# Side-chain replacements in a minibinder against a putative nickel-responsive regulator

The target was a putative nickel-responsive regulator: MSEIYRFGVSLDKSLIEAFDRHIQSRHYHNRSEALRDLIREELVRKKWTEGGTVAGAVIMTYDHHKRELVNRLLDIQHDFQKTIIASSHVHLDHDHCLEVIAVKGNAADVEQLSLKLKSLVGVKHLSLSISSAE

The starting binder was: SKEERIVKKIVKVVELAFAKFLPSVKVSDYVKGPKTFQDLKNQFANLASKLEQDLKENGKDDKKIILVFILYSSIDYIDFIQ

Modelled complex:
């Protein structure tokens, strides 16, 4: 949304100090950026419990020379083909692909897809961003 | 540089996603020669903001929503590799 709402909060000193360390470890530029992501993540978690329809994207890196991993990735994508609406990838370097997978479906299916991909030996990084598709 | 090379690869994967979902939008019109991770993050955020405004004005579009999340996930990826 292009509209911005601003508000203030009061937090325990120890809590905000821990949060500031988290902000630095995640390379956020300010507290507002970090809060936006946390609020988004919590709203996604609420959708998981309600079983609603979500849309989003999975980004991951993996070693494309590992034949068993690549075959397993293809099997998972086939098994979730109704949830996966498109994917694209590039060679990040000689050994790794960066892949983006666009997803849409109920929250449980999207969560299962993410968990299966993250559990694979050879997947280096995986992130999932989703929101309600209503 | 190594940073510039990686920046170009991230732009490429996002361009491929736009070609699939919204081919009427050329990413190169919005993302112009970023050389650093910060520059790329700024330009992706600007593009995501434009798509969000379009969604507000013109109503829901699942493809545009997905592209917004591809842009945000790419920003998160950039933060991870720094």
């Amino acid at each position: 949304m292009s509209e911005i709402y601003r508000f203030g909060v009061s937090l325990d000193k120890s809590l905000i100090e821990a949060f500031d360390r988290h902000i630095q470890s995640r390379h956020y530029h300010n507290r507002s950026e970090a809060l936006r992501d946390l609020i988004r993540e919590e709203l996604v978690r609420k959708k998981w419990t309600e079983g609603g329809t979500v849309a989003g994207a999975v980004i991951m890196t993996y070693d494309h020379h590992k034949r068993e991993l690549v075959n397993r990735l293809l099997d998972i994508q086939h098994d979730f083909q109704k949830t996966i609406i498109a994917s694209s990838h590039v060679h990040l370097d000689h050994d790794h692909c960066l892949e983006v997978i666009a997803v849409k479906g109920n929250a449980a299916d999207v969560e299962q897809l993410s968990l299966k991909l993250k559990s694979l030996v050879g997947v280096k990084h995986l992130s999932l961003s989703i929101s309600s598709a209503e | 540089s190594k940073e510039e090379r990686i920046v170009k690869k991230i732009v490429k994967v996002v361009e491929l996603a736009f070609a699939k979902f919204l081919p009427s939008v050329k990413v190169s019109d919005y993302v112009k020669g970023p050389k650093t991770f910060q520059d790329l993050k700024n330009q992706f955020a600007n593009l995501a903001s434009k798509l969000e405004q379009d969604l507000k004005e013109n109503g829901k579009d699942d493809k545009k929503i997905i592209l917004v999340f591809i842009l945000y996930s790419s920003i998160d990826y950039i933060d991870f590799i720094q």

All structures and outcomes below were computational predictions, and none was confirmed by experiment.

## Candidate 1: F69->Y

The first replacement added a hydroxyl to F69 in binder helix 3. The starting design, which served as the current lead, had no reliable placement on the target, so its contacts were unknown. Set against it, F69->Y was predicted to be equivalent. The candidate could not be placed reliably either, and F69 stayed.

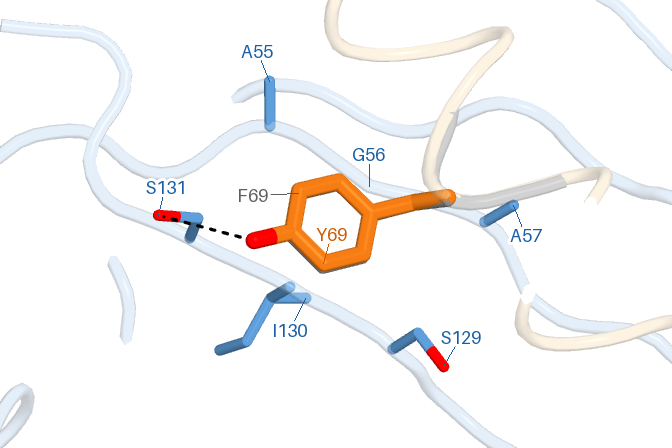
F69->Y is overlaid near target G56, S129 and S131, with the old side chain gray, the new one orange and target residues blue. These views use one predicted model apiece and draw its polar contacts as dashes; the text goes by what most predictions agree on, which may be fewer bonds.

## Candidate 2: F21->R

F21 in binder helix 1, also without assignable contacts, became arginine. The modelled interaction lost strength against the current lead. A charge had replaced a hydrophobic ring, but with both placements uncertain, no contact could explain the loss.

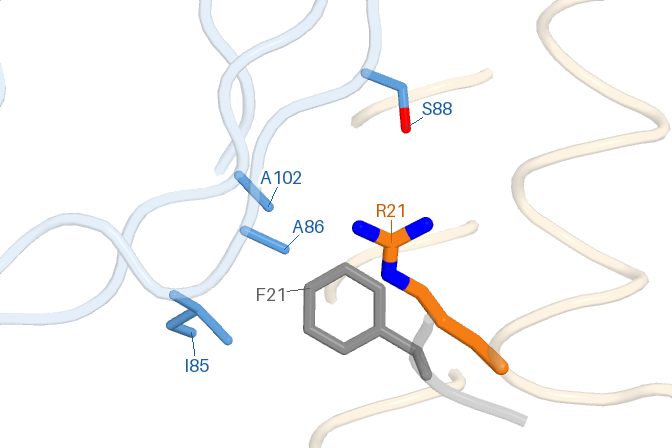
F21->R is shown near target I85, A86, S88 and A102.

## Candidate 3: F80->Q

F80 in binder helix 3, whose partners were likewise unknown, became glutamine. With F80->Q, the binder was predicted to grip the target far better, and this candidate became the current lead.

The complex now had a defined arrangement, in which Q80 hydrogen-bonded to the backbone of target L126. An amide can satisfy a backbone polar group as a phenyl ring cannot, which probably helped to position the helix.

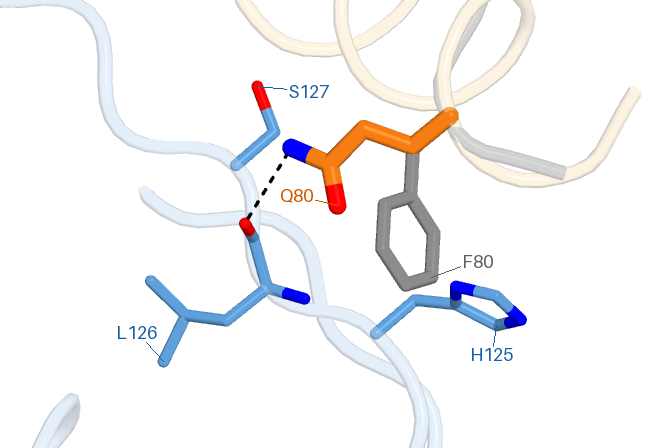
F80->Q is overlaid beside target H125, L126 and S127.

## Candidate 4: K9->L, K20->Y and I70->R

In binder helix 1, K9 lay against target V90, H91 and L92 and hydrogen-bonded to the H91 backbone, while K20 bonded to target S88 and the S87 backbone. I70 in helix 3 rested on target A57 and V100. Together, K9->L, K20->Y and I70->R severely compromised predicted affinity.

The binder no longer had a dependable placement. Lost lysine bonds or a charge on a hydrophobic patch could have been responsible, but their effects could not be separated.

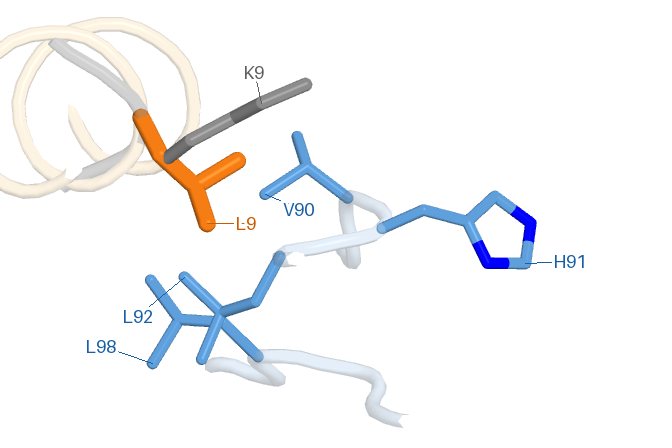
K9->L is superimposed on the earlier pose beside target V90, H91, L92 and L98.

## Candidate 5: E52->F, S73->L and S74->R

E52 in binder helix 2 had no lasting target contact. In helix 3, S73 hydrogen-bonded to target A57, I59 and S127, and S74 grazed target I59. Compared with the current lead, the combination of E52->F, S73->L and S74->R was predicted to be far worse.

No trustworthy arrangement emerged. Larger side chains may have crowded the space that the serines occupied, although no single replacement could be blamed.

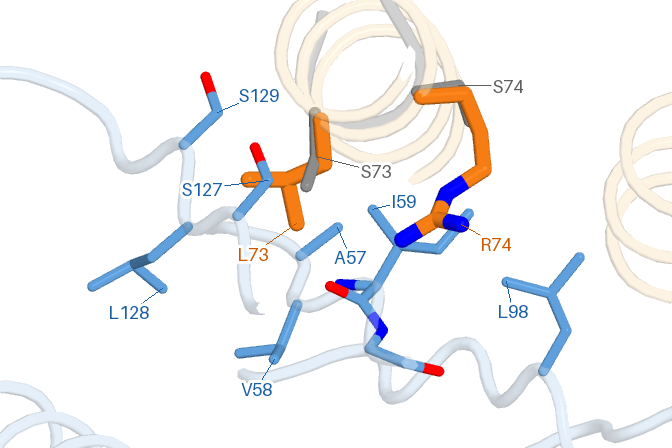
S73->L and S74->R are superimposed on the earlier pose near target A57, I59 and S127.

## Candidate 6: Y72->N

Y72 in binder helix 3 only brushed target S129. The computed interaction of the Y72->N variant was weaker than that of the current lead. N72 found no regular partner, while binder L16 and F69 gained contacts with target S88 and A55, respectively. These changes did not clearly explain the decline.

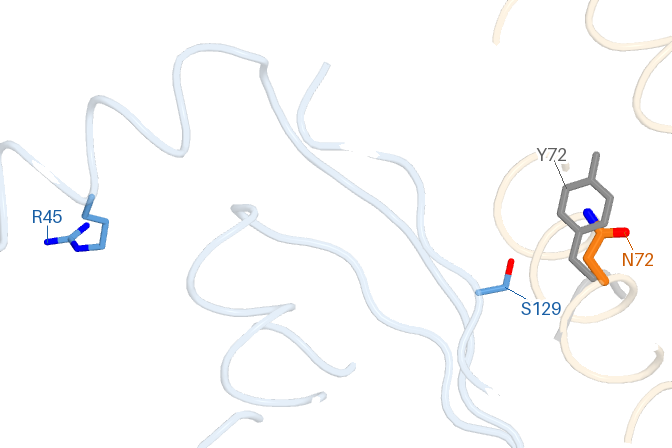
Y72->N is shown with target R45 and S129.

## Candidate 7: I70->F

Binder I70, which sat against target A57 and V100, became phenylalanine. With I70->F, the binder was expected to hold the target far less well. Its placement became uncertain even though the side chain remained hydrophobic, suggesting that size and shape mattered at this patch.

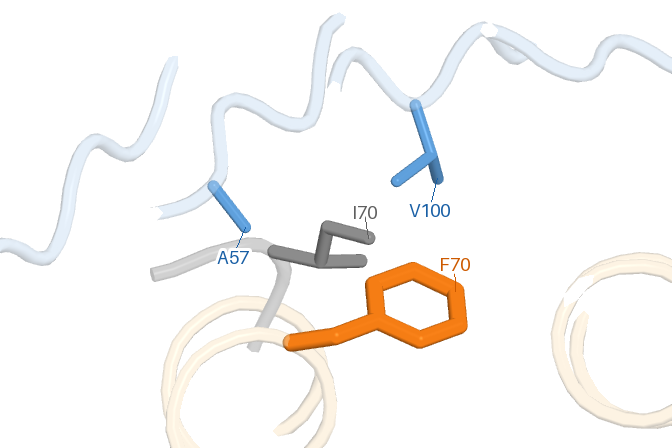
I70->F is shown beside target A57 and V100.

## Candidate 8: K60->P

K60, in a binder loop, leaned on target W48. The K60->P replacement reduced predicted affinity. Proline touched target K47 instead, and binder L16 and F69 again picked up target S88 and A55. Proline's restricted backbone may have suited the loop poorly, but the contacts left the cause open.

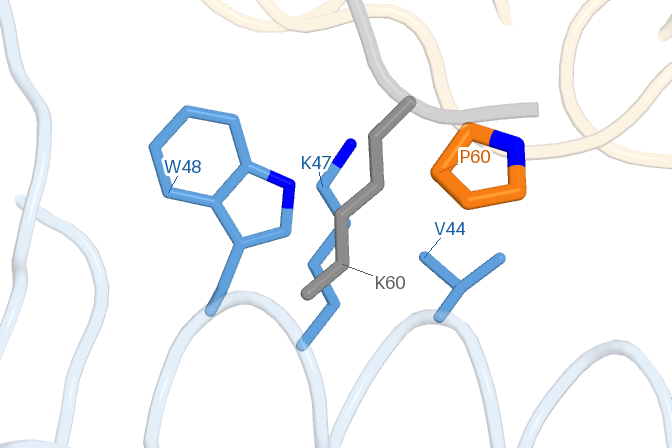
K60->P is shown near target V44, K47 and W48.

## Candidate 9: F21->A, F69->V and Y77->F

Binder F21 touched target I85, A86 and A102, and binder F69 covered target G56 and S129 through S131. Y77 in helix 3 met target I59, T61, L98 and H125, hydrogen-bonding to T61. Against the current lead, F21->A, F69->V and Y77->F together were predicted to be better, and all three were carried forward.

A21 made no persistent contact, and V69 added target A57. F77 gave up the T61 bond but gained target M60 and a bond from its own backbone to target S127. Binder A17 also reached target V100. Smaller side chains may have let the helices settle more closely, though none could take sole credit.

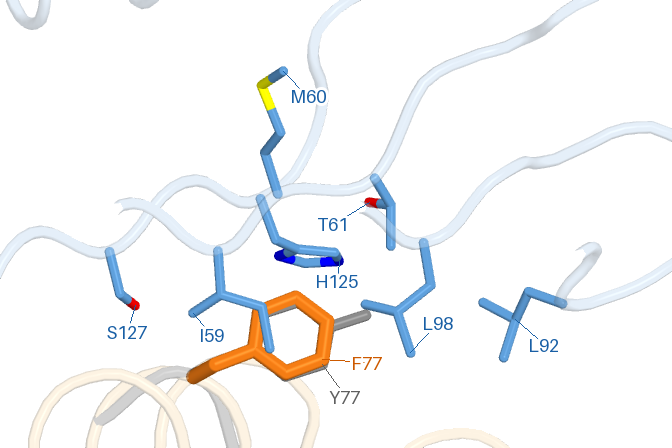
Y77->F is shown among target I59, M60, T61, L98 and H125.

## Candidate 10: K12->R

K12 in binder helix 1 rested on target V90. The modelled interaction of the K12->R variant kept the strength of the current lead. Arginine touched the same valine, probably because both residues offer a long aliphatic stem. K12 was retained.

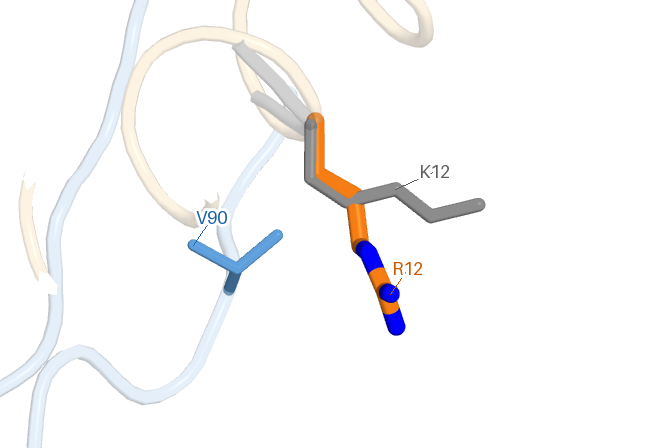
K12->R is shown against target V90.

## Candidate 11: Q80->F

Binder Q80 now hydrogen-bonded to target S127 as well as the L126 backbone. With Q80->F, the binder's predicted grip was far worse.

The ring lay against target H125 and made neither bond, and binder I6 and K9 lost contact with target L92 and V90, respectively. This reversal supported the inference that polar bonding at position 80 steadied the wider interface.

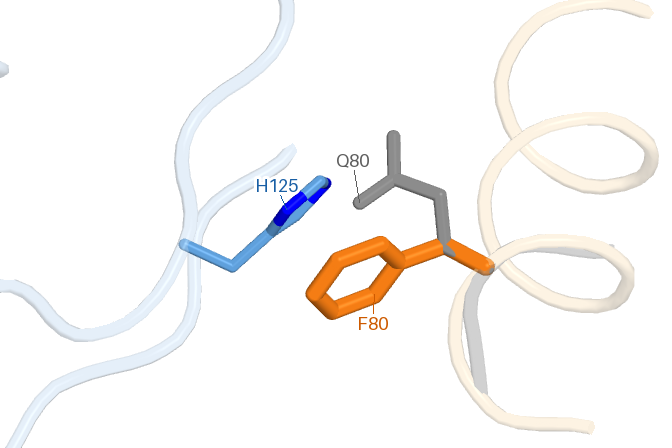
Q80->F is overlaid beside target H125.

## Candidate 12: R5->K, Y72->E and S73->A

R5 in binder helix 1 bonded to the backbone of target L92. Binder Y72 skimmed target S129, and binder S73 bonded to target A57, S127 and S129. Combining R5->K, Y72->E and S73->A left predicted affinity about the same, so the current lead stood.

K5 had no consistent partner, E72 hydrogen-bonded to target S129, and A73 kept only its packing against target A57. The lost bonds were perhaps dispensable, or were offset by the new one.

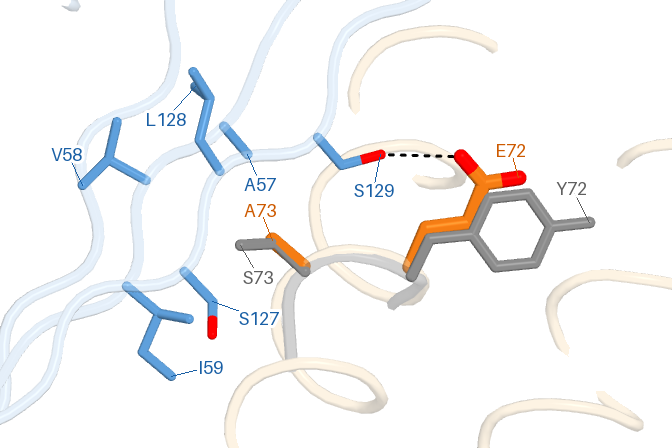
S73->A and Y72->E are shown near target A57, S127 and S129.

## Candidate 13: K9->G

Binder K9 stretched along target V90, H91 and L92 and bonded to the H91 backbone. Relative to the current lead, K9->G was computed to be far worse.

Glycine made only glancing contacts, and binder I6 lost target L92. The lysine's packing and hydrogen bond probably anchored helix 1, and glycine may also have destabilized the helix itself.

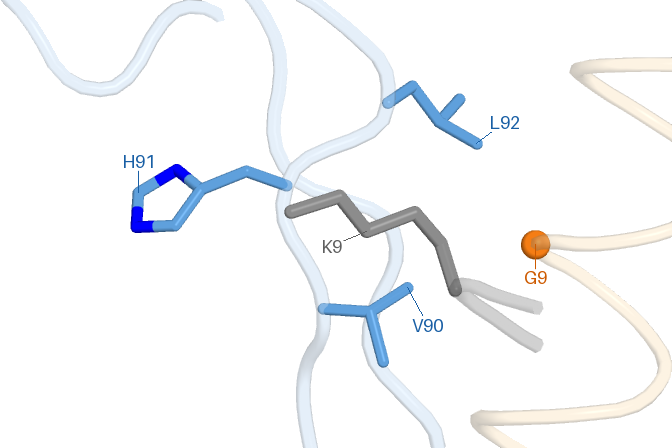
K9->G is shown beside target V90, H91 and L92.

## Candidate 14: S74->Y

Binder S74 made only light contact with target I59. The predicted interaction of the S74->Y variant lost a great deal of strength, and the binder could no longer be placed with confidence. Tyrosine probably did not fit, consistent with the earlier candidate carrying arginine here. A residue that hardly touches the target may still have little room to grow.

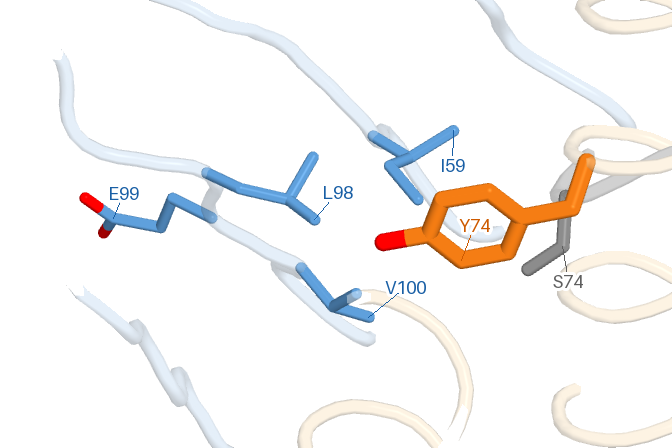
S74->Y is superimposed on the earlier pose near target I59, L98, E99 and V100.

## Candidate 15: D76->K, F77->Y and I81->R

In binder helix 3, D76 bonded to target S127, F77 covered the patch around target I59 and L98, and I81 touched target H125. With D76->K, F77->Y and I81->R, the binder was predicted to grip about as well as the current lead, which was kept.

K76 bonded to the backbone of target L128, Y77 regained the bond to target T61, and R81 still met H125. These positions seemed to accept alternatives, though opposing effects could have cancelled.

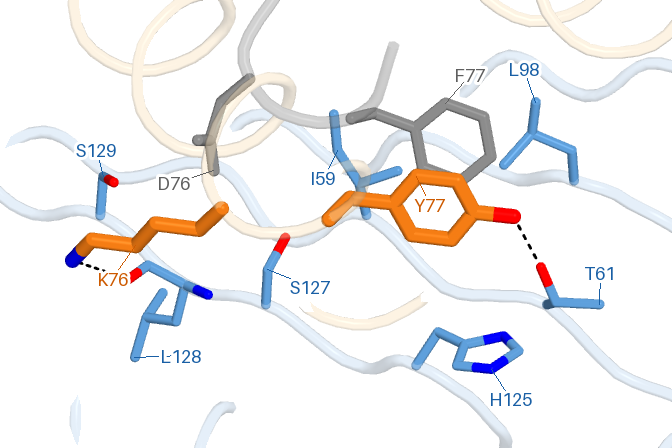
F77->Y and D76->K are shown with target I59, T61, S127 and L128.

## Candidate 16: A19->E, S73->A and D76->E

A19 in binder helix 1 had no stable contact, while binder S73 and D76 both bonded to target S127, and S73 also to target A57 and S129. The replacements A19->E, S73->A and D76->E roughly preserved computed affinity and were not adopted.

E19 remained unengaged, A73 touched target A57 and bonded through its backbone to S127, and E76 lay against S127. Alanine's second appearance without a net penalty suggested that small size mattered more than a hydroxyl at position 73.

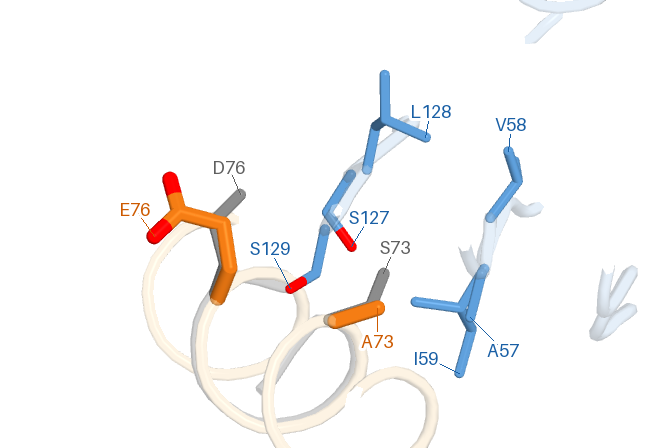
S73->A and D76->E are shown near target A57, I59 and S127.

## Candidate 17: V69->N

Binder V69 lay over target G56, A57, S129, I130 and S131. Set against the current lead, V69->N was predicted to be better, and it was carried forward.

N69 hydrogen-bonded to target S129, S131 and the I130 backbone, and binder I65 reached target A55, although binder S73 lost its bonds to target A57 and S129. The amide probably satisfied polar groups on this strand that valine could only cover.

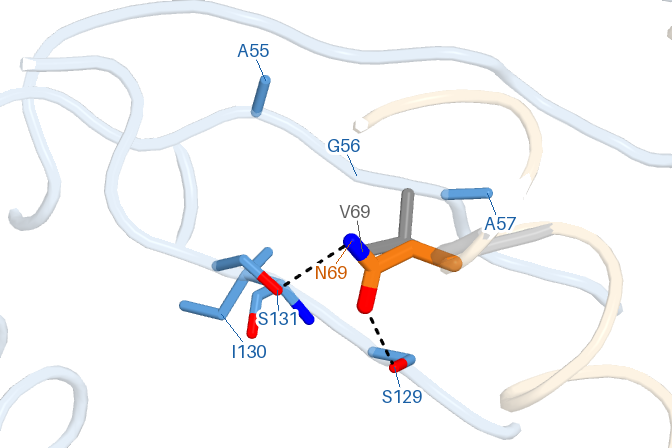
V69->N is overlaid beside target G56, S129, I130 and S131.

## Candidate 18: F77->L

Binder F77 contacted target I59, T61, L98 and H125. The modelled interaction of the F77->L variant was about as strong as that of the current lead. Leucine kept I59 and H125, and binder S73 gained contact with target I59, suggesting that an aromatic ring was not essential. F77 stayed.

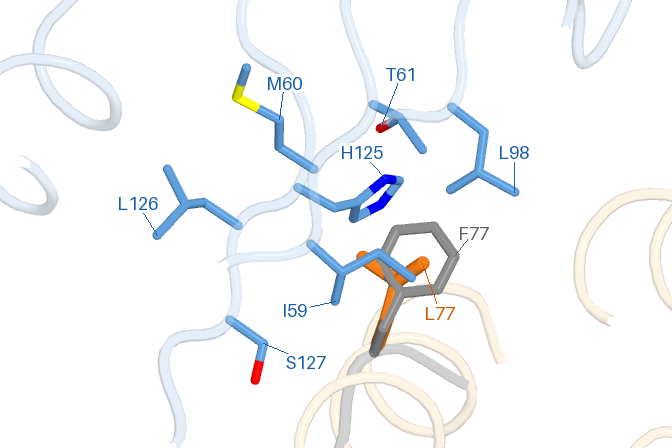
F77->L is shown among target I59, T61, L98 and H125.

## Candidate 19: R5->H

Binder R5 hydrogen-bonded to the backbone of target L92. The R5->H replacement left expected affinity essentially unchanged. Histidine made the same bond, and since the earlier lysine candidate had lost it without a net cost, this position was probably permissive. R5 was kept.

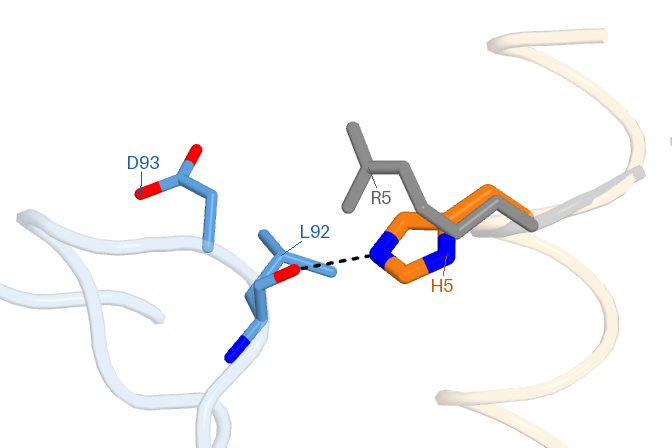
R5->H is shown beside target L92 and D93.

## The final design and what the predictions favored

Candidate 17 was the best overall, with far better predicted binding than the start. It differed from the start by F21->A, F69->N (by way of valine), Y77->F and F80->Q.

Its sequence was: SKEERIVKKIVKVVELAFAKALPSVKVSDYVKGPKTFQDLKNQFANLASKLEQDLKENGKDDKKIILVNILYSSIDFIDQIQ

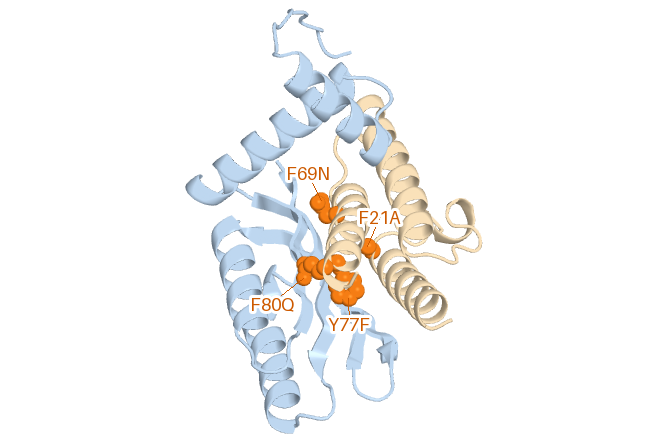
The final complex is shown with the target pale blue, the binder pale orange and side chains that differ from the start as orange spheres.

The predictions favored a binder that laid helices 1 and 3 across the target's strands. Amides at binder positions 69 and 80 had the clearest support, offering hydrogen bonds to the serines and backbone of the target strand from L126 to S131. On helix 1, the long side chain of K9 supplied both packing and a backbone bond around target H91.

Hydrophobic contacts lay between these polar anchors. Binder V13 covered target V90, L98 and V100, binder I70 met target A57 and V100, and either phenylalanine or leucine at position 77 served against target I59. Binder K20 bonded to the backbone of target S87, and binder D62 formed a salt bridge with target K104, though neither was tested alone. Binder positions 5 and 12 tolerated the alternatives tried.

The predictions favored small residues at binder position 74 and, less certainly, 73. They disfavored phenylalanine at 70 or 80, glycine at 9, proline at 60, asparagine at 72 and, in the starting design, arginine at 21.